The target was the transcriptional regulatory protein RprY.

Target sequence: MIDMDEKLRILLCEDDENLGMLLREYLQAKGYSAELYPDGEAGFKAFLKNKYDLCVFDVMMPKKDGFTLAQEVRAANAEIPIIFLTAKTLKEDILEGFKIGADDYITKPFSMEELTFRIEAILRRVRGKKNKESNVYKIGKFTFDTQKQILAIGDKQTKLTTKESELLGLLCAHANEILQRDFALKTIWIDDNYFNARSMDVYITKLRKHLKDDDSIEIINIHGKGYKLITPEPES

Starting binder, a 79-residue minibinder: NLLRAFLKASPYLSESFLPSPQFILLEKYRKNRGDKRVREEIEELLRYLKNYDPSLYREFEREFEEAEREVERERERER

Modelled complex:
Amino acid sequence: MIDMDEKLRILLCEDDENLGMLLREYLQAKGYSAELYPDGEAGFKAFLKNKYDLCVFDVMMPKKDGFTLAQEVRAANAEIPIIFLTAKTLKEDILEGFKIGADDYITKPFSMEELTFRIEAILRRVRGKKNKESNVYKIGKFTFDTQKQILAIGDKQTKLTTKESELLGLLCAHANEILQRDFALKTIWIDDNYFNARSMDVYITKLRKHLKDDDSIEIINIHGKGYKLITPEPES
Amino acid sequence: NLLRAFLKASPYLSESFLPSPQFILLEKYRKNRGDKRVREEIEELLRYLKNYDPSLYREFEREFEEAEREVERERERER
């Protein structure tokens, strides 16, 4: 159960009218404000006009598919969680979704309880993070505010997605030491299943791009163990 | 109609028929103070369950009777 003062708004995009109606009704019975749109074009228009707390997108939709919709949403909002509903189970399709910045995948057929459990887990992490005092890390020339999810260097600021921020925070807490792969998966993704392991690799690539403006910073792969954030040691 | 939507959406769902439609309809009935349309959908689901799964029928019937009493108590308080 989400313990929030206001109903959380879910943008739901699903072109099957029966599944869409059932999803909306179930989420509303669970206490969410679910808004259903039948395609990605209508979904994106709604996203631009309203504020949502989480997105649930079917991948296969007319006019604008779920991957394209997620790319457009992510360009406008780096933080909003996105869950895909998909019949696609091929490795390359799943990786494509995570490269776009999806937070989770649910494959059809699925259960309504599975969907709501994942929604609740994602939203609980977002709320828990907002209730903590901010941790600010120094990473070479960068500063990283974990609560605001802002990575800054000089006058430049970059807003990180929630997963990017969680992973970078964990890397910073273990700077110049090995961050064990299974530990990071269990801490950030709740479990270490195959999909989450692949998601972590995608986010490592994204973090490398964010950190490229300081060449003293490197995230290296420690084969069979995990990753290590290499930062300069302070001389004082 | 929720029952028809659930039956037509079943290829996309991995769980058994229940508890999703029962849960949804009872919540709607309570929130909408015994709305007639919701009541009719509940009765349709009961008719379906009576043939499909008599033990689930009896369980849902008891839950619906409790919801009816809750709504009636609320109506009496407001008069």

All structures and binding outcomes described here were computed, and no affinity measurement supports them.

## Variant 1: positions 9, 15 and 28

A9S/E15R/K28N was predicted to be strongly deleterious relative to the starting design. In the binder's first helix, Ala9 had rested against target Asn18 and Leu19, while Lys28 in the second helix had formed a salt bridge with target Glu25. Glu15, in the loop between these helices, had only grazed target Ser111. The variant could not be placed reliably on the target, so its contacts are unknown. Removing the charge opposite Glu25 and introducing a hydroxyl beside Leu19 were both plausible costs, but neither was tested alone.

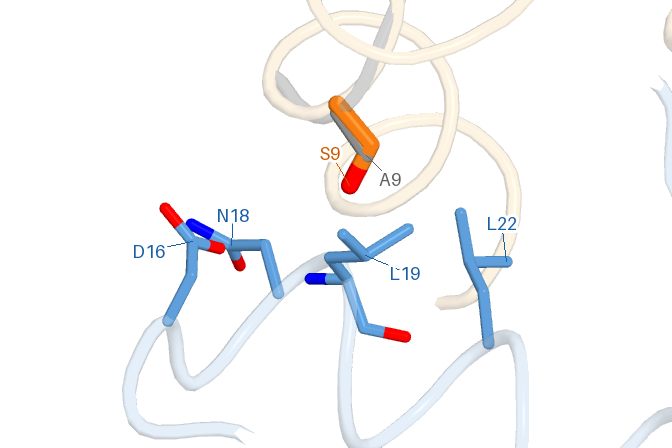
The A9S replacement near target Asp16, Asn18, Leu19 and Leu22, with the old side chain in gray, the new one in orange and target residues in blue. Here and below, any dashes link polar atoms that lie close in one sampled model; the text goes by what most predictions agree on, which may be fewer bonds.

## Variant 2: positions 15, 19 and 24

E15P/P19I/I24L was computed to be highly unfavorable, and it too yielded no dependable binding geometry. Of the residues replaced, only binder Ile24 had made substantial contact, lying against target Glu25 and Tyr26. Leucine branches differently and may have fitted this surface less well. Alternatively, adding a proline to the loop and removing one from the second helix may have altered the backbone that presented the binding residues.

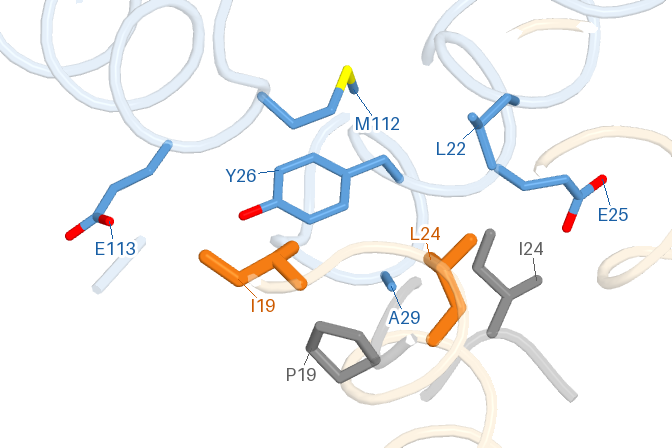
The I24L and P19I replacements, shown with target Leu22, Glu25, Tyr26, Ala29 and Met112.

## Variant 3: positions 2 and 13

L2I/L13F was predicted to be beneficial and became the working design. Binder Ile2 met target Leu22 and Glu25, just as leucine had. The larger difference lay in the loop, where Leu13 had touched only target Phe110, whereas Phe13 also reached Leu19, Leu22 and Met112. These target residues form a hydrophobic patch, which a broad aromatic ring could cover more fully. The contacts thus pointed to Phe13 as the likelier source of the gain, although the two replacements were not separated.

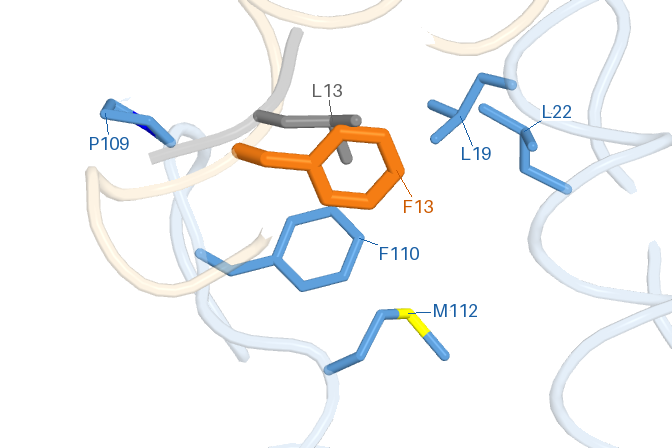
L13F among target Leu19, Leu22, Pro109, Phe110 and Met112, with the old binder superimposed on the new pose.

## Variant 4: positions 2 and 31

Against this new working design, I2T/K31Y was predicted to be severely deleterious. Binder Ile2 had covered part of target Leu22 and Glu25, and Lys31, in the second helix, had donated a hydrogen bond to the backbone of target Gln28. No credible complex emerged for the variant. Threonine keeps the branching of isoleucine but offers less nonpolar surface, and tyrosine lacks the flexible, charged tip of lysine, so either contact could have suffered.

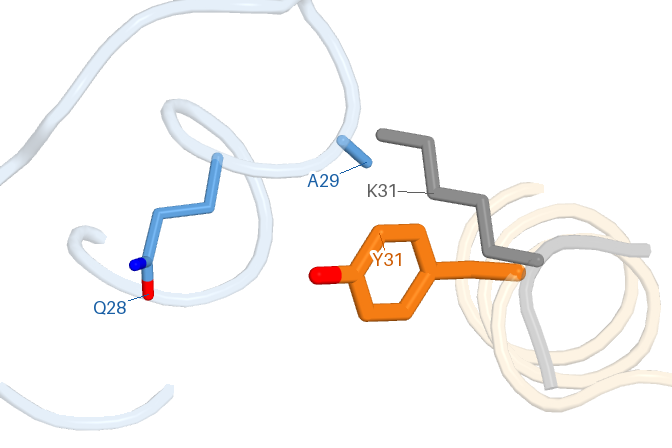
K31Y beside target Gln28 and Ala29, with the variant superimposed on the earlier design's pose.

## Variant 5: positions 2, 13 and 14

I2L/F13L/S14G, which restored both original leucines and added a glycine to the loop, was computed to be unfavorable. Binder Leu2 retained target Leu22 but lost Glu25. Leu13 still met target Leu19, Phe110 and Met112 but fell short of Leu22, as did the unchanged binder Phe17. Ser14 had formed a backbone-to-backbone hydrogen bond with target Phe110, whereas Gly14 merely brushed Pro109 and Phe110. Glycine can make the same bond in principle, so its loss suggested that a more flexible loop held the required conformation less well.

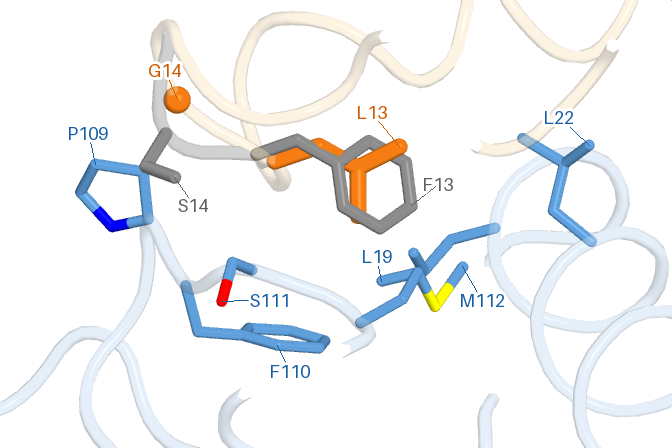
F13L and S14G, shown with target Leu19, Leu22, Pro109, Phe110, Ser111 and Met112.

## Variant 6: positions 12, 13 and 17

The prediction for Y12Q/F13M/F17S, which removed three aromatic rings from the binder, was deleterious. Tyr12, at the end of the first helix, had hydrogen-bonded to target Asp16, lain against Asp16, Leu19 and Lys108, and made a backbone hydrogen bond with Phe110. Gln12 preserved only the bond to Asp16. Met13 touched target Leu19, Pro109 and Phe110 but not Leu22 or Met112, and Ser17 gave up the close contact that Phe17 had made with those two residues.

The binder shifted, bringing its Pro19 against target Leu22, Tyr26 and Met112. Meanwhile binder Ile2 left Leu22, Ala9 left Leu19, and Ser14 lost its backbone bond to Phe110. The new proline contacts apparently did not compensate for the lost aromatic surface and backbone pairing.

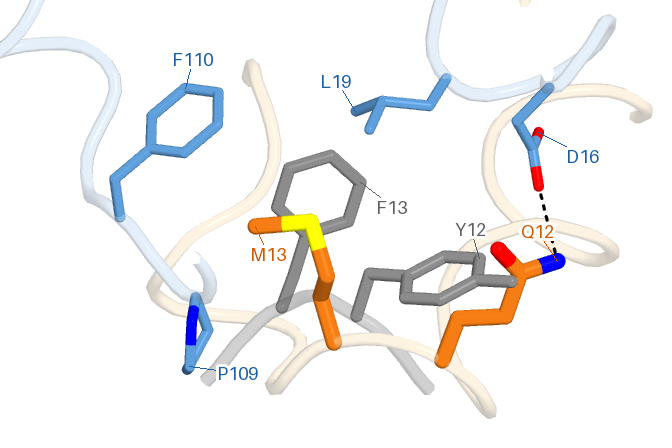
F13M and Y12Q near target Asp16, Leu19, Pro109 and Phe110, with the old binder superimposed on the new pose.

## Variant 7: positions 14, 31 and 56

S14G/K31E/L56S was computed to be unfavorable. Binder Gly14 again lacked the backbone bond to target Phe110, this time with Phe13 present, and binder Phe17 withdrew from target Leu22 and Met112. Glu31, whose carboxylate cannot donate a hydrogen bond, lost the link to the backbone of target Gln28. Position 56, in the fourth helix, lay outside the interface, so any effect there was presumably on the binder's own fold. The recurrence of the loop defect strengthened the case against glycine at position 14 without isolating it.

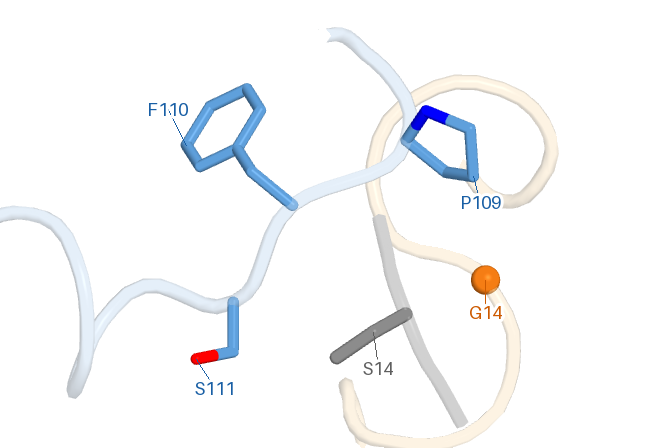
S14G alongside target Pro109, Phe110 and Ser111.

## Variant 8: positions 11, 23 and 27

P11D/F23M/E27Q was also predicted to be deleterious. In the binder's second helix, Phe23 had spanned target Tyr26, Ala29 and Lys30, while Met23 kept Tyr26 and Lys30 but missed Ala29. Binder Gln27 touched Ala29 as glutamate had, and position 11 remained at the fringe of target Pro109. Elsewhere, binder Ile2 lost contact with target Leu22. A flat ring may have covered this stretch of target helix better than a narrow, flexible chain.

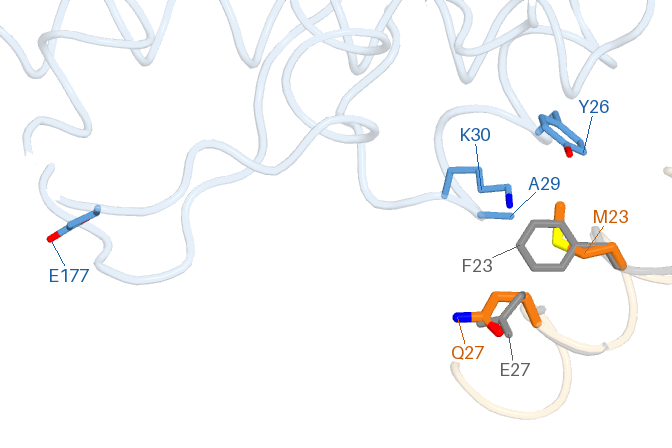
F23M and E27Q, shown with target Tyr26, Ala29, Lys30 and Glu177.

## Variant 9: positions 5 and 63

A5D/E63V proved unfavorable in the computation. Binder Ala5, in the first helix, had sat against target Asn18 and Leu22. Asp5 gained a hydrogen bond to Asn18 but lost Leu22, and the binder moved, separating its Ile2 from Leu22 and its Phe17 from Leu22 and Met112. Position 63, in the fourth helix, did not engage the target in either form. The likeliest reading was that a carboxylate at the edge of the hydrophobic patch cost more in packing than its hydrogen bond returned.

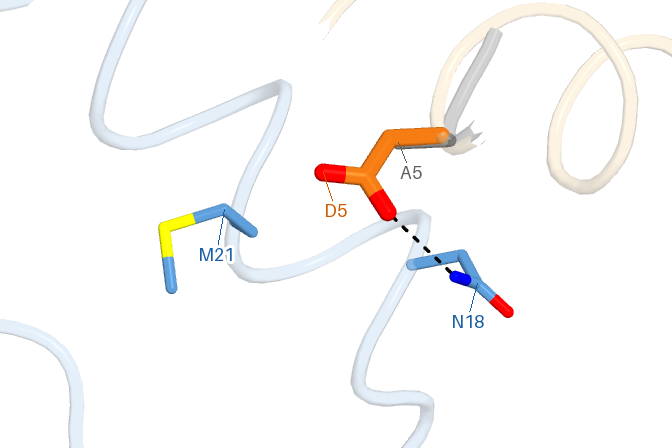
A5D beside target Asn18 and Met21, with the old binder superimposed on the new pose.

## Variant 10: positions 5 and 23

A5E/F23L was predicted to be strongly deleterious, and its position on the target could not be resolved. It placed a longer acidic side chain where binder Ala5 had met target Asn18 and Leu22, and removed the ring that had covered target Tyr26, Ala29 and Lys30. The result agreed with the two preceding variants in suggesting a small nonpolar residue at position 5 and an aromatic one at position 23, though their shares of the loss were unknown.

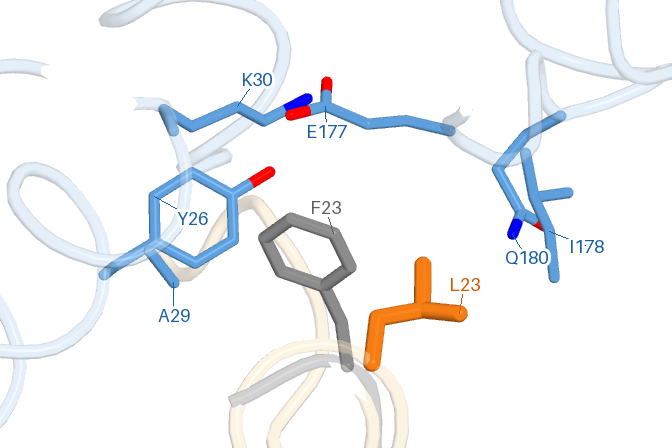
F23L near target Tyr26, Ala29 and Lys30, with the variant superimposed on the earlier design's pose.

## Variant 11: positions 14, 15 and 33

S14K/E15G/R33K was computed to be favorable, and all three replacements passed into the working design. Binder Lys14 kept the backbone bond and contact with target Phe110, lay against Pro109, and added a salt bridge to Glu114. Loop positions 15 and 33 made no persistent contact before or after, and binder Phe17 lost its contact with target Leu22. The salt bridge offered the most direct explanation, although removing binder Glu15 may also have made the loop more compatible with a nearby acidic residue.

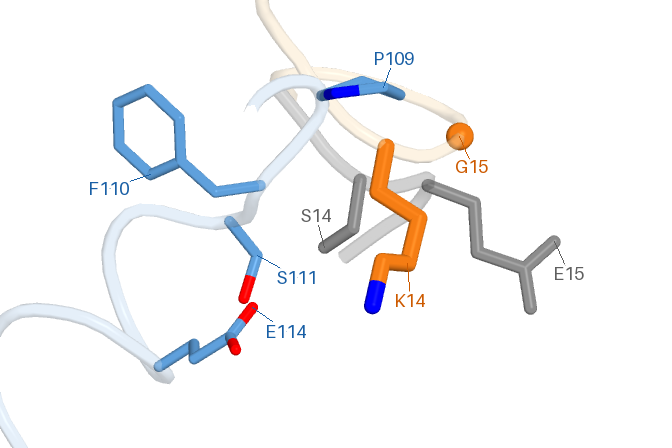
S14K and E15G, shown with target Pro109, Phe110, Ser111 and Glu114.

## Variant 12: positions 17 and 32

Relative to the updated working design, F17P/N32L was predicted to be deleterious. Both positions belonged to the binder's second helix, and by this stage neither engaged the target consistently, with or without the replacements. The only interface change was that binder Lys31 no longer lay near the like-charged target Lys7, which should if anything have helped. The contacts therefore did not explain the result, though proline may have disturbed the local backbone.

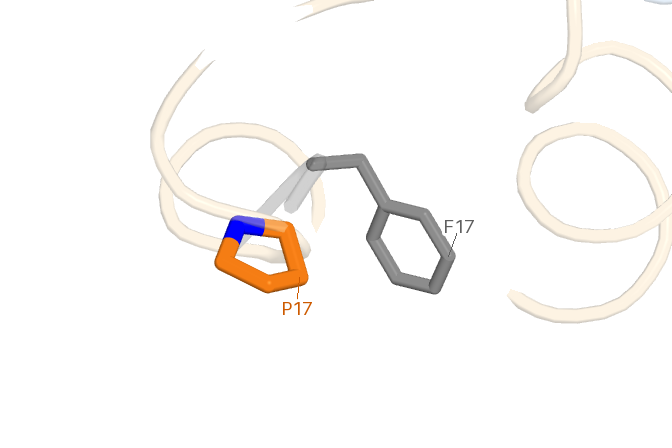
The F17P replacement, with no target residue near enough to be drawn.

## Variant 13: positions 21, 31 and 51

P21A/K31R/N51G was predicted to be beneficial and was adopted as the working design. Binder Lys31 had been lying close to target Lys7, whereas Arg31 hydrogen-bonded to the backbone of target Gln28. Lysine had made this bond in an earlier working design, but the longer reach and additional donors of arginine may have made it easier to maintain. Positions 21 and 51, in the second and third helices, stayed clear of the target. They could still have contributed through the fold, since alanine generally suits a helix better than proline.

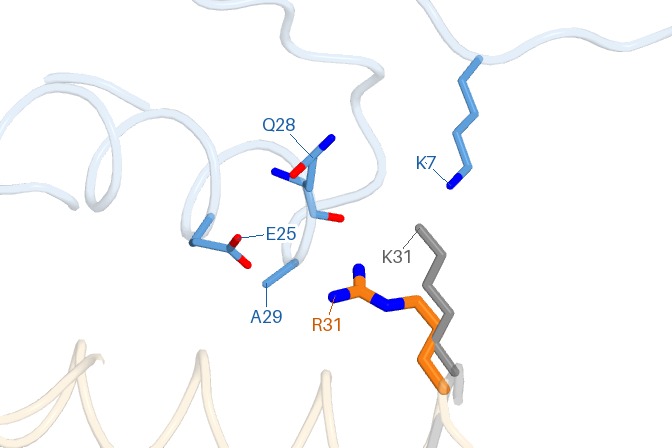
K31R, shown with target Lys7, Glu25, Gln28 and Ala29.

## Variant 14: positions 2, 27 and 28

I2L/E27Y/K28Y was computed to be markedly unfavorable. Binder Ile2 had by now reached target Met21 as well as Leu22 and Glu25, but Leu2 met only Leu22. Tyr27 kept the contact with target Ala29. Tyr28 still lay against target Glu25, but exchanged the salt bridge for a hydrogen bond. In addition, binder Phe6 lost target Met112, and Arg31 lost its bond to Gln28. Both variants that removed Lys28 fared very poorly, consistent with a preference for positive charge opposite Glu25, although each carried other replacements.

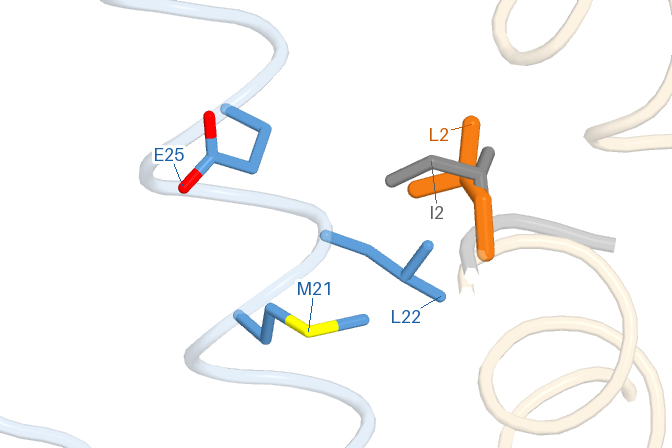
I2L beside target Met21, Leu22 and Glu25.

## Variant 15: positions 6 and 13

For F6N/F13L, the predicted effect was strongly deleterious. Binder Phe6, in the first helix, had contacted target Leu22 and Met112, while Asn6 reached only Leu22. Leu13 retained target Leu19 and Phe110 but lost Leu22 and Met112. Binder Ala9 and Lys14 gained contacts with target Leu19 and Ser111, respectively, without offsetting the loss. Neither replaced position now covered Met112, and a polar amide faced Leu22, suggesting that the two rings had together shielded the hydrophobic patch.

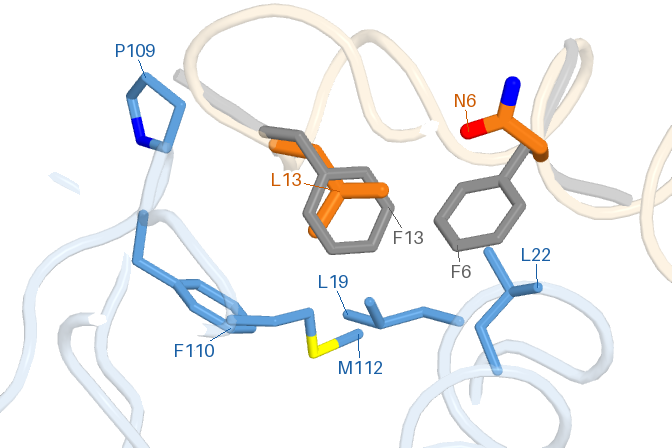
F13L and F6N among target Leu19, Leu22, Pro109, Phe110 and Met112.

## The resulting design and the target's preferences

The best design was variant 13, which carried L2I/L13F/S14K/E15G/P21A/K31R/R33K/N51G. It was predicted to bind far better than the starting design, and its interface was modelled with confidence.

Final sequence: NILRAFLKASPYFKGSFLPSAQFILLEKYRRNKGDKRVREEIEELLRYLKGYDPSLYREFEREFEEAEREVERERERER

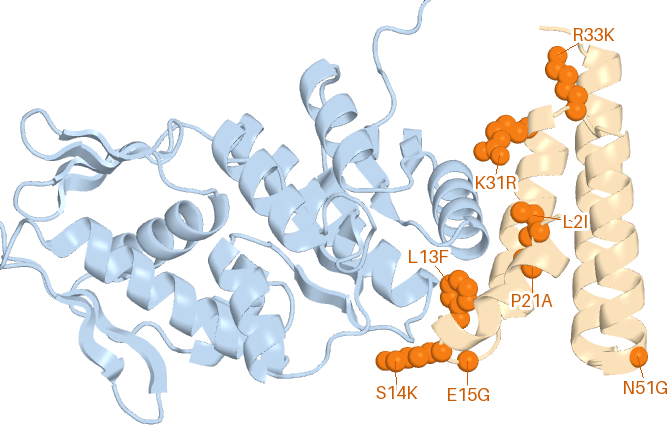
The whole final complex, with the target in pale blue, the binder in pale orange and side chains that differ from the start as orange spheres.

Because replacements always came in groups, preferences at single positions remained inferences. The predictions chiefly favored hydrophobic coverage of target Leu19, Leu22, Phe110 and Met112, supplied by large aromatic residues at binder positions 6 and 13 and flanked by Ile2 and a small, nonpolar Ala5. Beside this patch, they favored binder Tyr12 against target Asp16 and Lys108, with the backbones of residues 12 and 14 both hydrogen-bonded to Phe110. Along the second helix, Phe23 and Ile24 provided nonpolar contact around target Tyr26. At the margins, the favored binder residues were basic: Lys14 for target Glu114, Lys28 for Glu25, and Arg31 for the backbone of Gln28.

The predictions disfavored variants with acidic residues at position 5, glycine at 14, proline at 17, no positive charge at 28 or 31, or nonaromatic side chains at 6, 12, 13 or 23. Throughout, a new polar contact accompanied a predicted gain only when the main hydrophobic contacts and the backbone pairing with Phe110 were preserved.